The target was a DUF1642 domain-containing protein from Pasteurellaceae, possibly a single domain of it. The binding site lay across several helices and their adjoining loops.

Target sequence: MLENNRWIPEVTRPTLDKQDAFTAFLKSWVANKYQDEIQEHINDWLEEGEEFDIEEFGIYQDILAQWNGDNEDTAECLIKWQGWSYADAKEFEEKCLSLDIDKHEKKVSEDWIKTHGYELPFPVGSKVKWRKYEGIIQEDPDNYYFPQGLVCVLTDEMTAENKRNAENGLSHRRGGYIAKWEELEFISIA

Starting sequence of the 63-residue minibinder: MNLKDLTLEELKVLMKATVKDMMESLRDAKENGEGGLNAIFQAYKARILAIEEEINIKEAEQQ

Predicted starting complex, target first:
């Protein structure tokens, strides 16, 4: 829906509470860690039509019960109070947190786009206002395509910089600031 | 029980039962609020892999 030159989605972008985001991240991390470890070994042995989905069994709850804001301390508690092997606790300590809250937030936004069939509301190259900047929606989708409802806004200053660099034989190009679709104000088709 | 003493058909029945037992045990532990869900999963995974290895051995012997 378009009102006042802004795209207004019928269902707004989910805004996750930090604890909800962390819970959803843990579910995803456990699923990625464990689903592939067992799936190929049990496929032929499931009942017809039965599916194995590791998230249904709630293994992430072991982590939630011990989570205290510090991966190393949490890993020690997983061993002591939840019976995790040293190897599994070490993998959690090394790999779980720093990569993955951002990845989960990305996935939630991607699912929101897919579930509702939302598409980029303004053509690439359109002139837009985003916060204090005016610019265009970046025309090169191969470098800045973001399936979670984001685009790059190439500001007028960045466009001027790119032109100067091209004239001087330099290869560096500014790509634009990353902006949410719903934060854009449409000005004109290029 | 020694898996080598089982026939191929008995191993297949055992595998199917073991996969079902894993899923039921994890659901039960989750519903009762029990900790140690990863430990249950890893124990069943180890058993499933051991049964699978013996199935593969018995199948190779039939060739």
């Amino acid at each position: 829906m378009l009102e006042n030159n802004r795209w207004i989605p019928e269902v707004t972008r989910p805004t996750l509470d930090k604890q909800d985001a962390f819970t959803a991240f843990l579910k995803s991390w456990v699923a990625n860690k464990y689903q592939d470890e067992i799936q190929e070994h049990i496929n032929d042995w499931l009942e017809e039509g039965e599916e194995f989905d590791i998230e249904e069994f709630g293994i992430y709850q072991d982590i939630l019960a011990q989570w205290n804001g510090d991966n190393e301390d949490t890993a020690e508690c997983l061993i002591k109070w939840q019976g995790w092997s040293y190897a599994d606790a070490k993998e959690f300590e090394e790999k779980c947190l720093s990569l993955d809250i951002d990845k989960h937030e990305k996935k939630v936004s991607e699912d929101w786009i897919k579930t509702h069939g939302y598409e980029l509301p303004f053509p690439v190259g359109s002139k837009v206002k985003w916060r204090k900047y005016e610019g265009i929606i970046q025309e090169d989708p191969d470098n800045y395509y973001f399936p979670q409802g984001l685009v790059c806004v190439l500001t007028d200053e960045m466009t001027a910089e790119n032109k100067r660099n091209a004239e001087n034989g330099l290869s560096h190009r500014r790509g634009g600031y990353i902006a949410k679709w719903e934060e854009l104000e449409f000005i004109s088709i290029a | 029980m020694n898996l080598k003493d089982l026939t191929l058909e008995e191993l297949k029945v055992l595998m199917k039962a073991t996969v079902k037992d894993m899923m039921e045990s994890l659901r039960d532990a989750k519903e009762n609020g029990e900790g140690g869900l990863n430990a249950i999963f890893q124990a069943y995974k180890a058993r499933i892999l051991a049964i699978e290895e013996e199935i593969n051995i018995k199948e190779a012997e039939q060739q």

At this site, the target's hydrophobic Tyr34, Ile38, Ile42, Trp45, Phe52, Phe57 and Ile59 lay among its acidic Glu37, Glu50, Asp62 and Asp88. The binder met them with two helices and a connecting loop. A script made the edits, all in the binder and always on the best design so far. Every structure and outcome here came from a prediction model, so real binding may differ.

The first mutant, Ile48Val/Glu52Asp, shortened two side chains in the second helix. Ile48 had rested on target Ile38 and Ile42, and Glu52 had hydrogen-bonded to target His41. Predicted affinity was essentially unchanged, and the starting design was retained. Both replacements kept those contacts, suggesting that chemical character mattered more than length here.

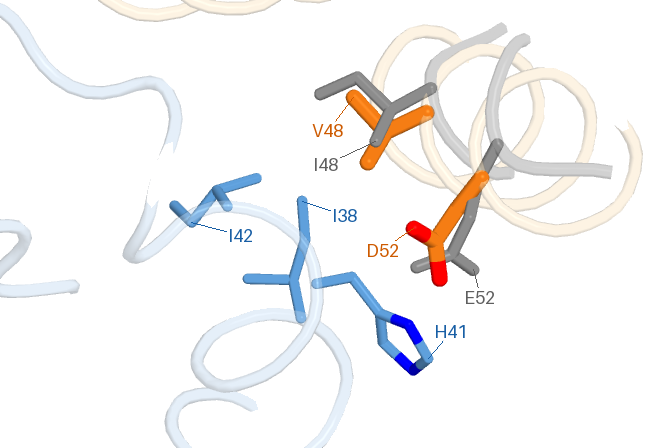
Ile48Val/Glu52Asp near target Ile38, His41 and Ile42, with old side chains gray, new ones orange and target residues blue. Throughout, dashed lines are the polar contacts of just the one model drawn; the text follows the consensus of the predictions, so the two can differ.

Glu34Lys/Phe41Tyr altered a loop residue with no lasting target contact and a ring nestled among target Tyr34, Ile38, Ile54 and Ile59. The mutant was predicted to bind more tightly, and both edits were carried forward. Tyr41 preserved the packing and added a hydrogen bond to target Glu37. That bond was a plausible cause, although Lys34, still out of contact, may have helped by offering positive charge to an acidic target.

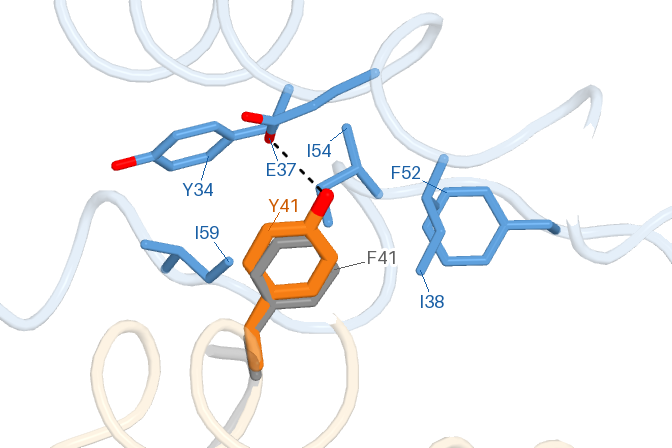
Phe41Tyr among target Tyr34, Glu37, Ile38, Ile54 and Ile59.

In Arg27Tyr/Gly36Val/Lys45Tyr/Glu52Leu, Arg27 and Lys45 had formed salt bridges with target Glu50 and Glu37. The Gly36 backbone had hydrogen-bonded to target Asp62 and Gln82, and Glu52 to target His41. This mutant scored far below the best design so far and was discarded. The model could not place it reliably. Removing several polar side chains together may have been responsible, but no single edit could be blamed.

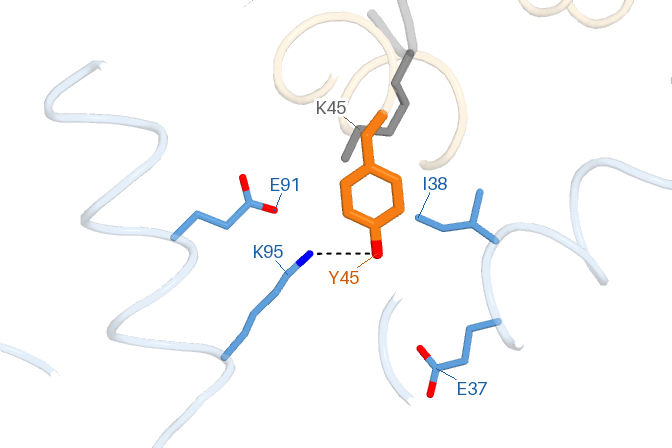
Lys45Tyr near target Glu37 and Ile38.

Arg27Glu/Ala39Tyr replaced the arginine that touched target Glu50 and Phe57, along with an alanine grazing target Gln82 and Gly83. Predicted affinity decreased, and the edits were dropped. Tyr39 reached target Gly83, but Glu27 held no stable contact. Repulsion from target Glu50 was a reasonable explanation, though the tyrosine could have contributed.

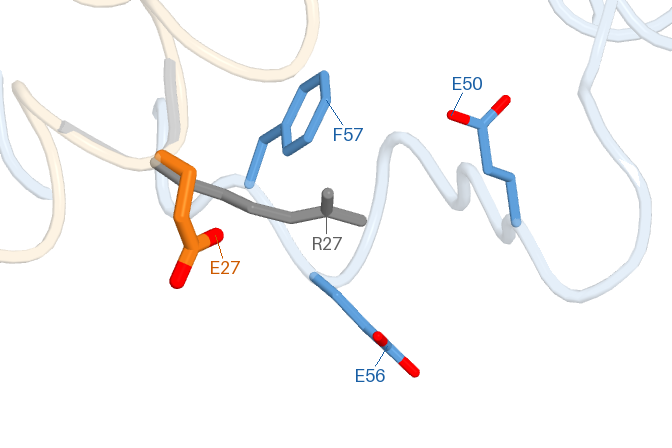
Arg27Glu near target Glu50, Glu56 and Phe57.

Gly36Lys/Lys45Leu changed the glycine bonded to target Asp62 and Gln82 and the lysine paired with target Glu37. The mutant scored about level with the best design so far and was not adopted. Lys36 kept the backbone bonds, while Leu45 lay against target Glu37 and Ile38 without a salt bridge. Apparently neither the glycine nor that bridge was indispensable.

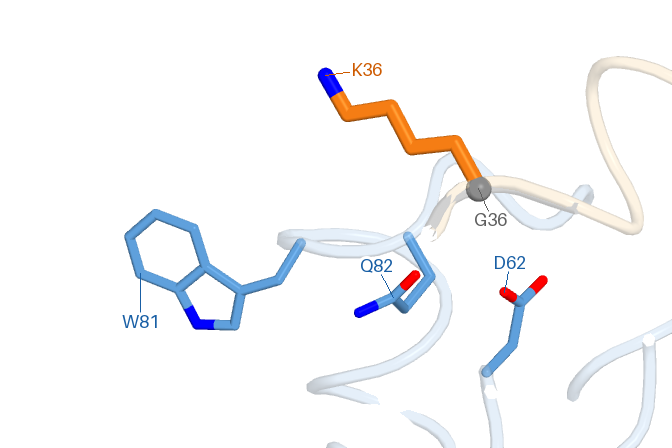
Gly36Lys near target Asp62, Trp81 and Gln82.

Met23Trp/Leu26Val/Tyr41Glu/Glu52Lys involved both helices. Met23 and Leu26 had shared target Phe57, with Met23 also touching target Glu50 and Phe52. Tyr41 had filled the hydrophobic patch around target Ile38, and Glu52 had bonded to target His41. The combination was computed to be highly unfavorable and was rejected. No dependable binding arrangement emerged. A carboxylate in the hydrophobic patch and tryptophan's bulk were both plausible causes.

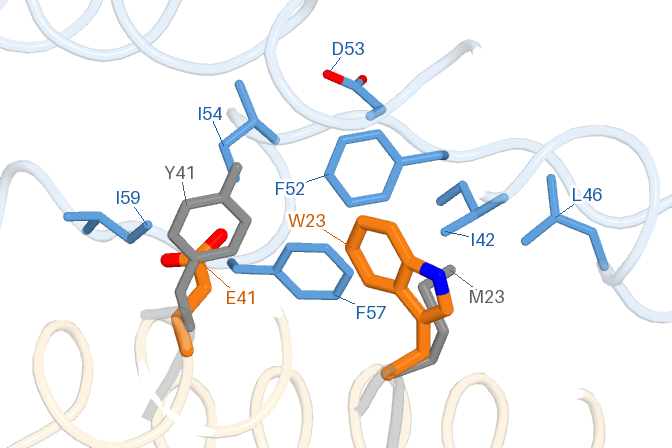
Tyr41Glu and Met23Trp overlaid on the earlier design's pose, near target Ile42, Phe52, Ile54, Phe57 and Ile59.

Gly36Ser/Gln42Ile altered the same loop glycine and a glutamine that only brushed target Tyr34, Glu37 and Asp88. The mutant was predicted to bind much more weakly and was set aside. Ser36 still hydrogen-bonded to target Asp62 and Gln82, but Ile42 scarcely reached target Asp88, and binder Asn38 lost its bond to that aspartate. Since position 36 had tolerated lysine, suspicion fell more on a nonpolar residue beside the acids.

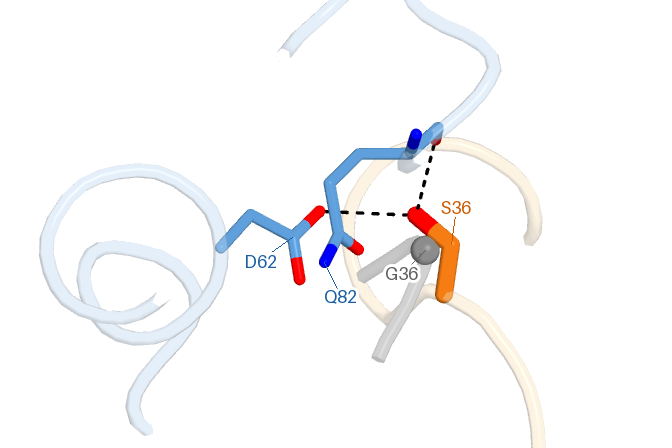
Gly36Ser beside target Asp62 and Gln82.

Next came Arg27Tyr/Gly35Pro/Leu37Ile/Ala39Val. Arg27 had paired with target Glu50, Leu37 had lain against target Gly58, Ile59 and Asp62, and Gly35 and Ala39 had been peripheral. Predicted affinity hardly moved, so nothing was carried forward. Tyr27 stayed on target Phe57, Ile37 kept the backbone bond to target Asp62, Val39 met target Gly83, and Pro35 remained marginal. Losing the salt bridge at position 27 thus seemed tolerable.

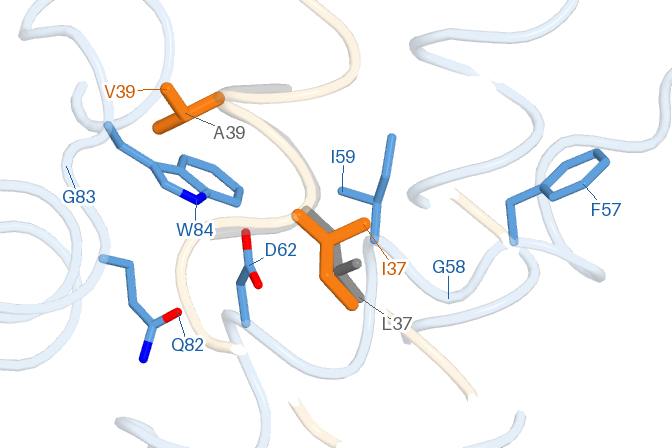
Leu37Ile and Ala39Val near target Gly58, Ile59, Asp62 and Gly83.

In Lys12Asp/Met23Trp/Gln42Glu/Lys45Arg, the old residues had contacted target Trp45, Phe52, Asp88 and Glu37, respectively, Gln42 only faintly. The mutant was far inferior by the score and was abandoned. Its position on the target was uncertain. Added negative charge probably suited the acidic surface poorly, and Trp23 was again a suspect.

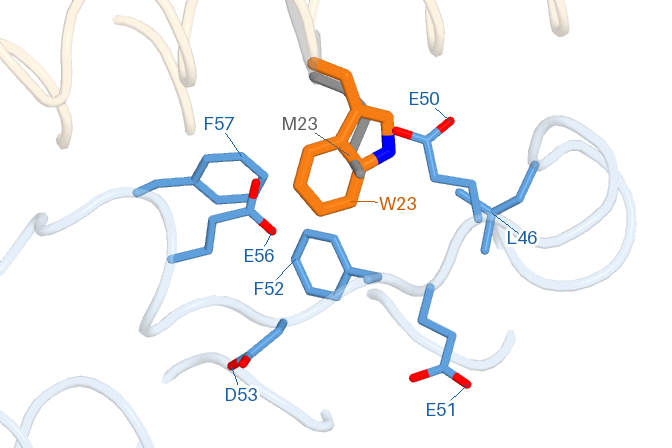
Met23Trp overlaid on the earlier design's pose, near target Leu46, Glu50, Phe52 and Phe57.

Leu37Gly/Asn38Met/Gln42Arg/Lys45Leu covered the end of the loop and the start of the second helix. Leu37 had touched target Ile59, Asn38 had hydrogen-bonded to target Tyr34 and Asp88, Gln42 had hovered near target Glu37 and Asp88, and Lys45 had paired with target Glu37. Predicted affinity increased, making this the best design so far. Arg42 formed salt bridges to both acids, Met38 nestled against target Tyr34, Ile59 and Trp84, and Gly37 retained the backbone bond to target Asp62. Leu45 kept its packing. Moving the positive charge between the acids probably helped, although no edit was tested alone.

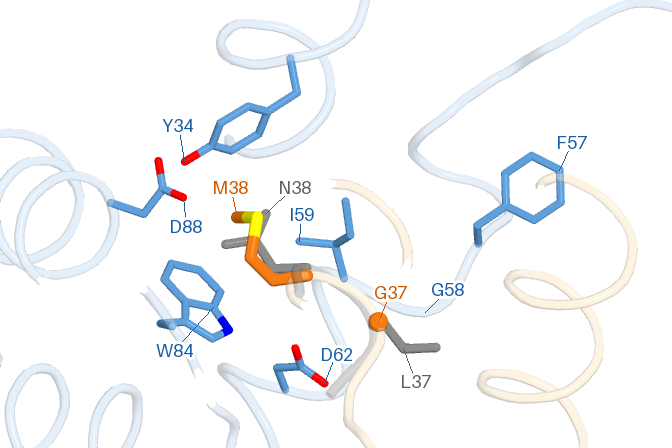
Asn38Met and Leu37Gly near target Tyr34, Ile59, Asp62, Trp84 and Asp88.

Lys16Arg/Tyr41Asp exchanged a lysine skimming target Trp45 and the tyrosine lodged against target Tyr34, Glu37, Ile38, Ile54 and Ile59. Predicted affinity fell sharply, and neither edit was kept. Arg16 settled on target Trp45. Asp41 found hydrogen bonds to target Tyr34 and the backbone of target Gly58 and Ile59, but left target Ile38 and Ile54. These bonds probably could not repay burying a charge and losing the ring.

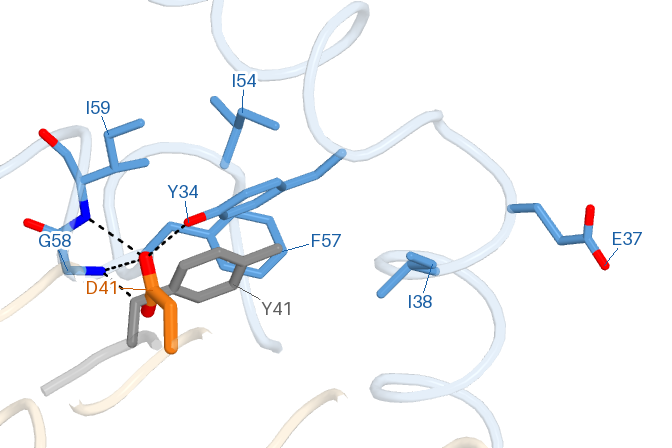
Tyr41Asp near target Tyr34, Ile38, Ile54, Gly58 and Ile59.

In Lys12Ile/Met22Leu/Met23Tyr/Ile48Met, Lys12 had rested on target Trp45, both methionines on target Phe52, and Ile48 on target Ile42. The mutant scored below the best design so far and was dropped. Ile12 and Met48 kept their partners, but Leu22 made only glancing contacts, and Tyr23 turned toward target Ile42, Glu56 and Phe57. Both had left target Phe52, suggesting that flexible, unbranched chains fitted that surface better.

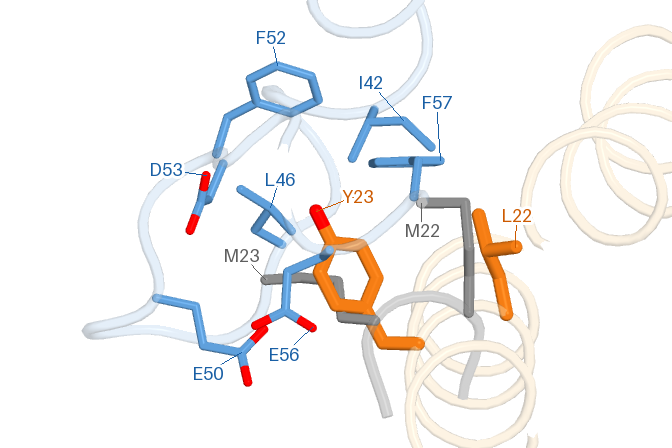
Met23Tyr and Met22Leu near target Ile42, Leu46, Phe52 and Phe57.

Lys12Arg/Met23Gln/Arg27Lys/Glu52Asn replaced residues touching target Trp45, Phe52, Phe57 and His41, respectively. The set was computed to be roughly neutral and was not adopted. Arg12 stayed on target Trp45, Gln23 hydrogen-bonded to target Glu50 and the backbone of target Glu51, and Lys27 paired with target Glu50. Asn52 nearly lost target His41. Position 23 apparently accepted a slender polar chain, perhaps because new bonds offset lost packing.

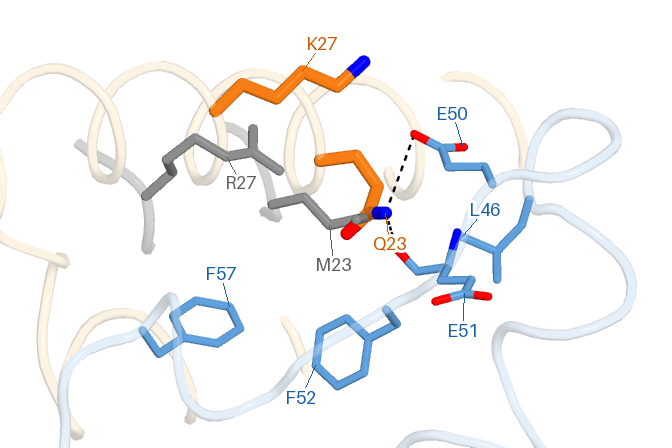
Met23Gln and Arg27Lys near target Leu46, Glu50, Glu51 and Phe52.

Met38Trp/Arg42Lys changed the methionine lying against target Tyr34, Ile59 and Trp84 and the arginine bridging target Glu37 and Asp88. The mutant was predicted to bind about as tightly, so the best design so far stood. Lys42 preserved both salt bridges, suggesting that either cation could serve. Trp38 spread onto target Gly83 and Ser85 and hydrogen-bonded to target Tyr34 and Asp88, yet the broader contact brought no evident benefit.

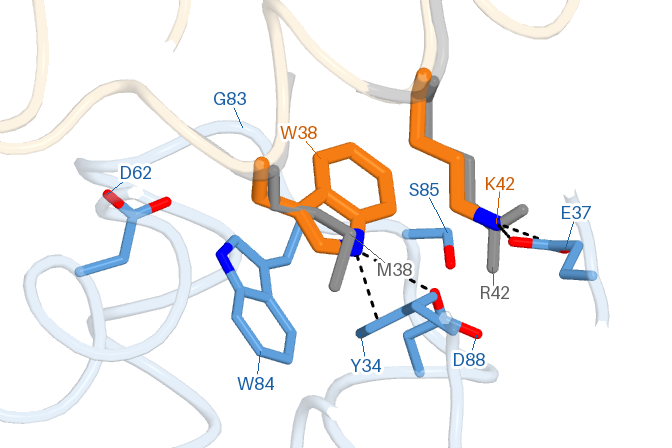
Met38Trp and Arg42Lys near target Tyr34, Glu37, Trp84 and Asp88.

Val19Gly/Met22Ile altered the middle of the first helix, where Val19 had touched target Ile42, and Met22 target Ile38 and Phe52. These edits were computed to be strongly unfavorable and were discarded. The binder shifted: Ile22 moved onto target Trp45, which Gly19 only grazed, while binder Lys12 and Met15 lost it. Glycine removes packing and tends to destabilize helices, and branched isoleucine may have lacked methionine's reach.

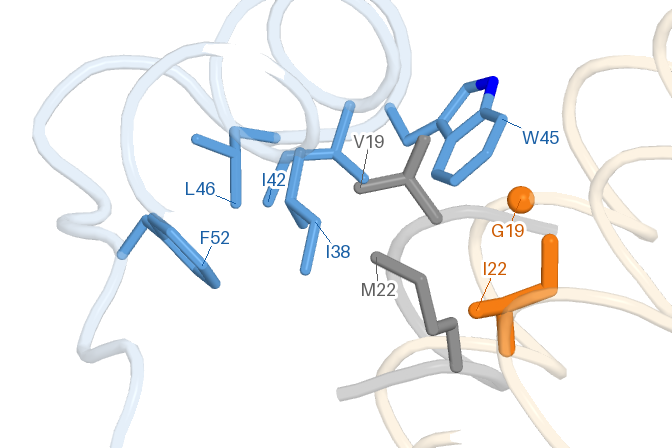
Met22Ile and Val19Gly near target Ile38, Ile42, Trp45 and Phe52.

In Lys16Ile/Val19Ile/Lys30Tyr/Arg42His, Lys16 and Val19 had lain near target Trp45 and Ile42. Lys30 had hydrogen-bonded to the backbone of target Glu56, and Arg42 had bridged target Glu37 and Asp88. The mutant scored far lower and was rejected. Both isoleucines contacted target Trp45, but Tyr30 lost the lysine's hydrogen bonds, and His42 bonded only to target Asp88. Binder Gly36 and Gly37 also lost backbone bonds. Removing positive charges and loosening the loop probably outweighed the added packing.

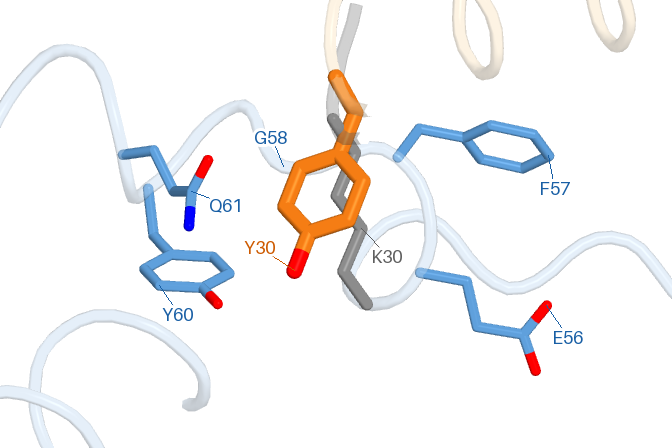
Lys30Tyr near target Glu56, Phe57, Gly58 and Gln61.

Asp21Glu/Glu53Lys changed one residue in each helix, neither in regular contact with the target. The mutant was superior by the score and became the best design so far. The new residues also stayed clear of the target, so direct contacts did not explain the result. Elsewhere, binder Lys16 and Val19 engaged target Trp45, while binder Lys30 lost some contacts. Glutamate's greater helix preference or the more positive net charge may have helped.

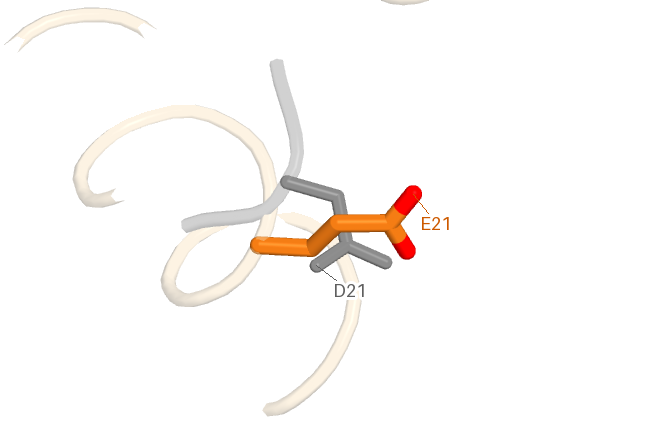
Asp21Glu, with no target residue close enough to be drawn.

Tyr41Ala/Arg42Gln replaced the ring in the patch around target Ile38 and Ile59 and the arginine between target Glu37 and Asp88. The mutant was predicted to bind far more weakly and was not kept. Ala41 hardly reached the patch, and Gln42 offered a hydrogen bond to target Asp88 but no salt bridge. Because the starting design had also carried Gln42, the missing ring was probably the larger loss.

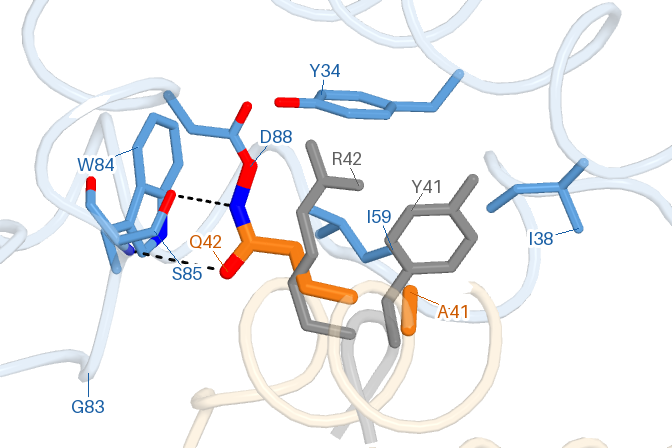
Tyr41Ala/Arg42Gln near target Tyr34, Ile38, Ile59 and Asp88.

The best design overall carried Asp21Glu/Glu34Lys/Leu37Gly/Asn38Met/Phe41Tyr/Gln42Arg/Lys45Leu/Glu53Lys. It scored far above the starting design, and its interface was predicted with confidence.

Final sequence: MNLKDLTLEELKVLMKATVKEMMESLRDAKENGKGGGMAIYRAYLARILAIEKEINIKEAEQQ

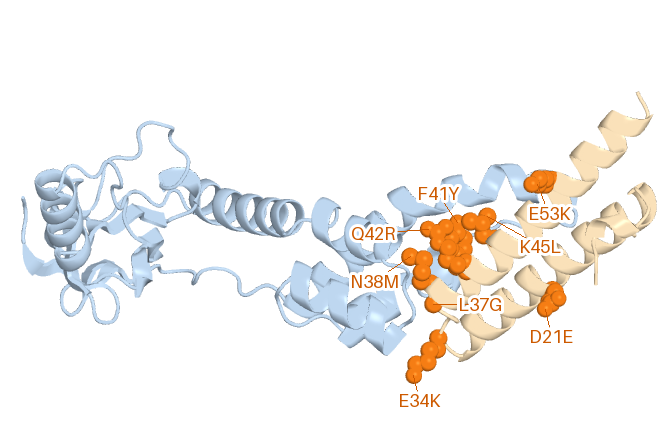
The final complex, with the target pale blue, the binder pale orange and side chains that differ from the start as orange spheres.

The predictions favored an aromatic residue at binder position 41, with tyrosine covering target Tyr34, Ile38, Ile54 and Ile59 while bonding to target Glu37. They also favored arginine or lysine at position 42, between target Glu37 and Asp88, with methionine or tryptophan at position 38 against target Trp84. On the first helix, Val19, Met22 and Leu26 supplied hydrophobic cover for target Ile42, Trp45, Phe52 and Phe57, and position 23 suited slender methionine or glutamine. The loop contributed mainly backbone hydrogen bonds. Although these edits were always tested in combination, the predictions argued against small or acidic residues at position 41, aromatic bulk at position 23, glycine at position 19, branched chains at position 22, and added negative charge facing the target's acids.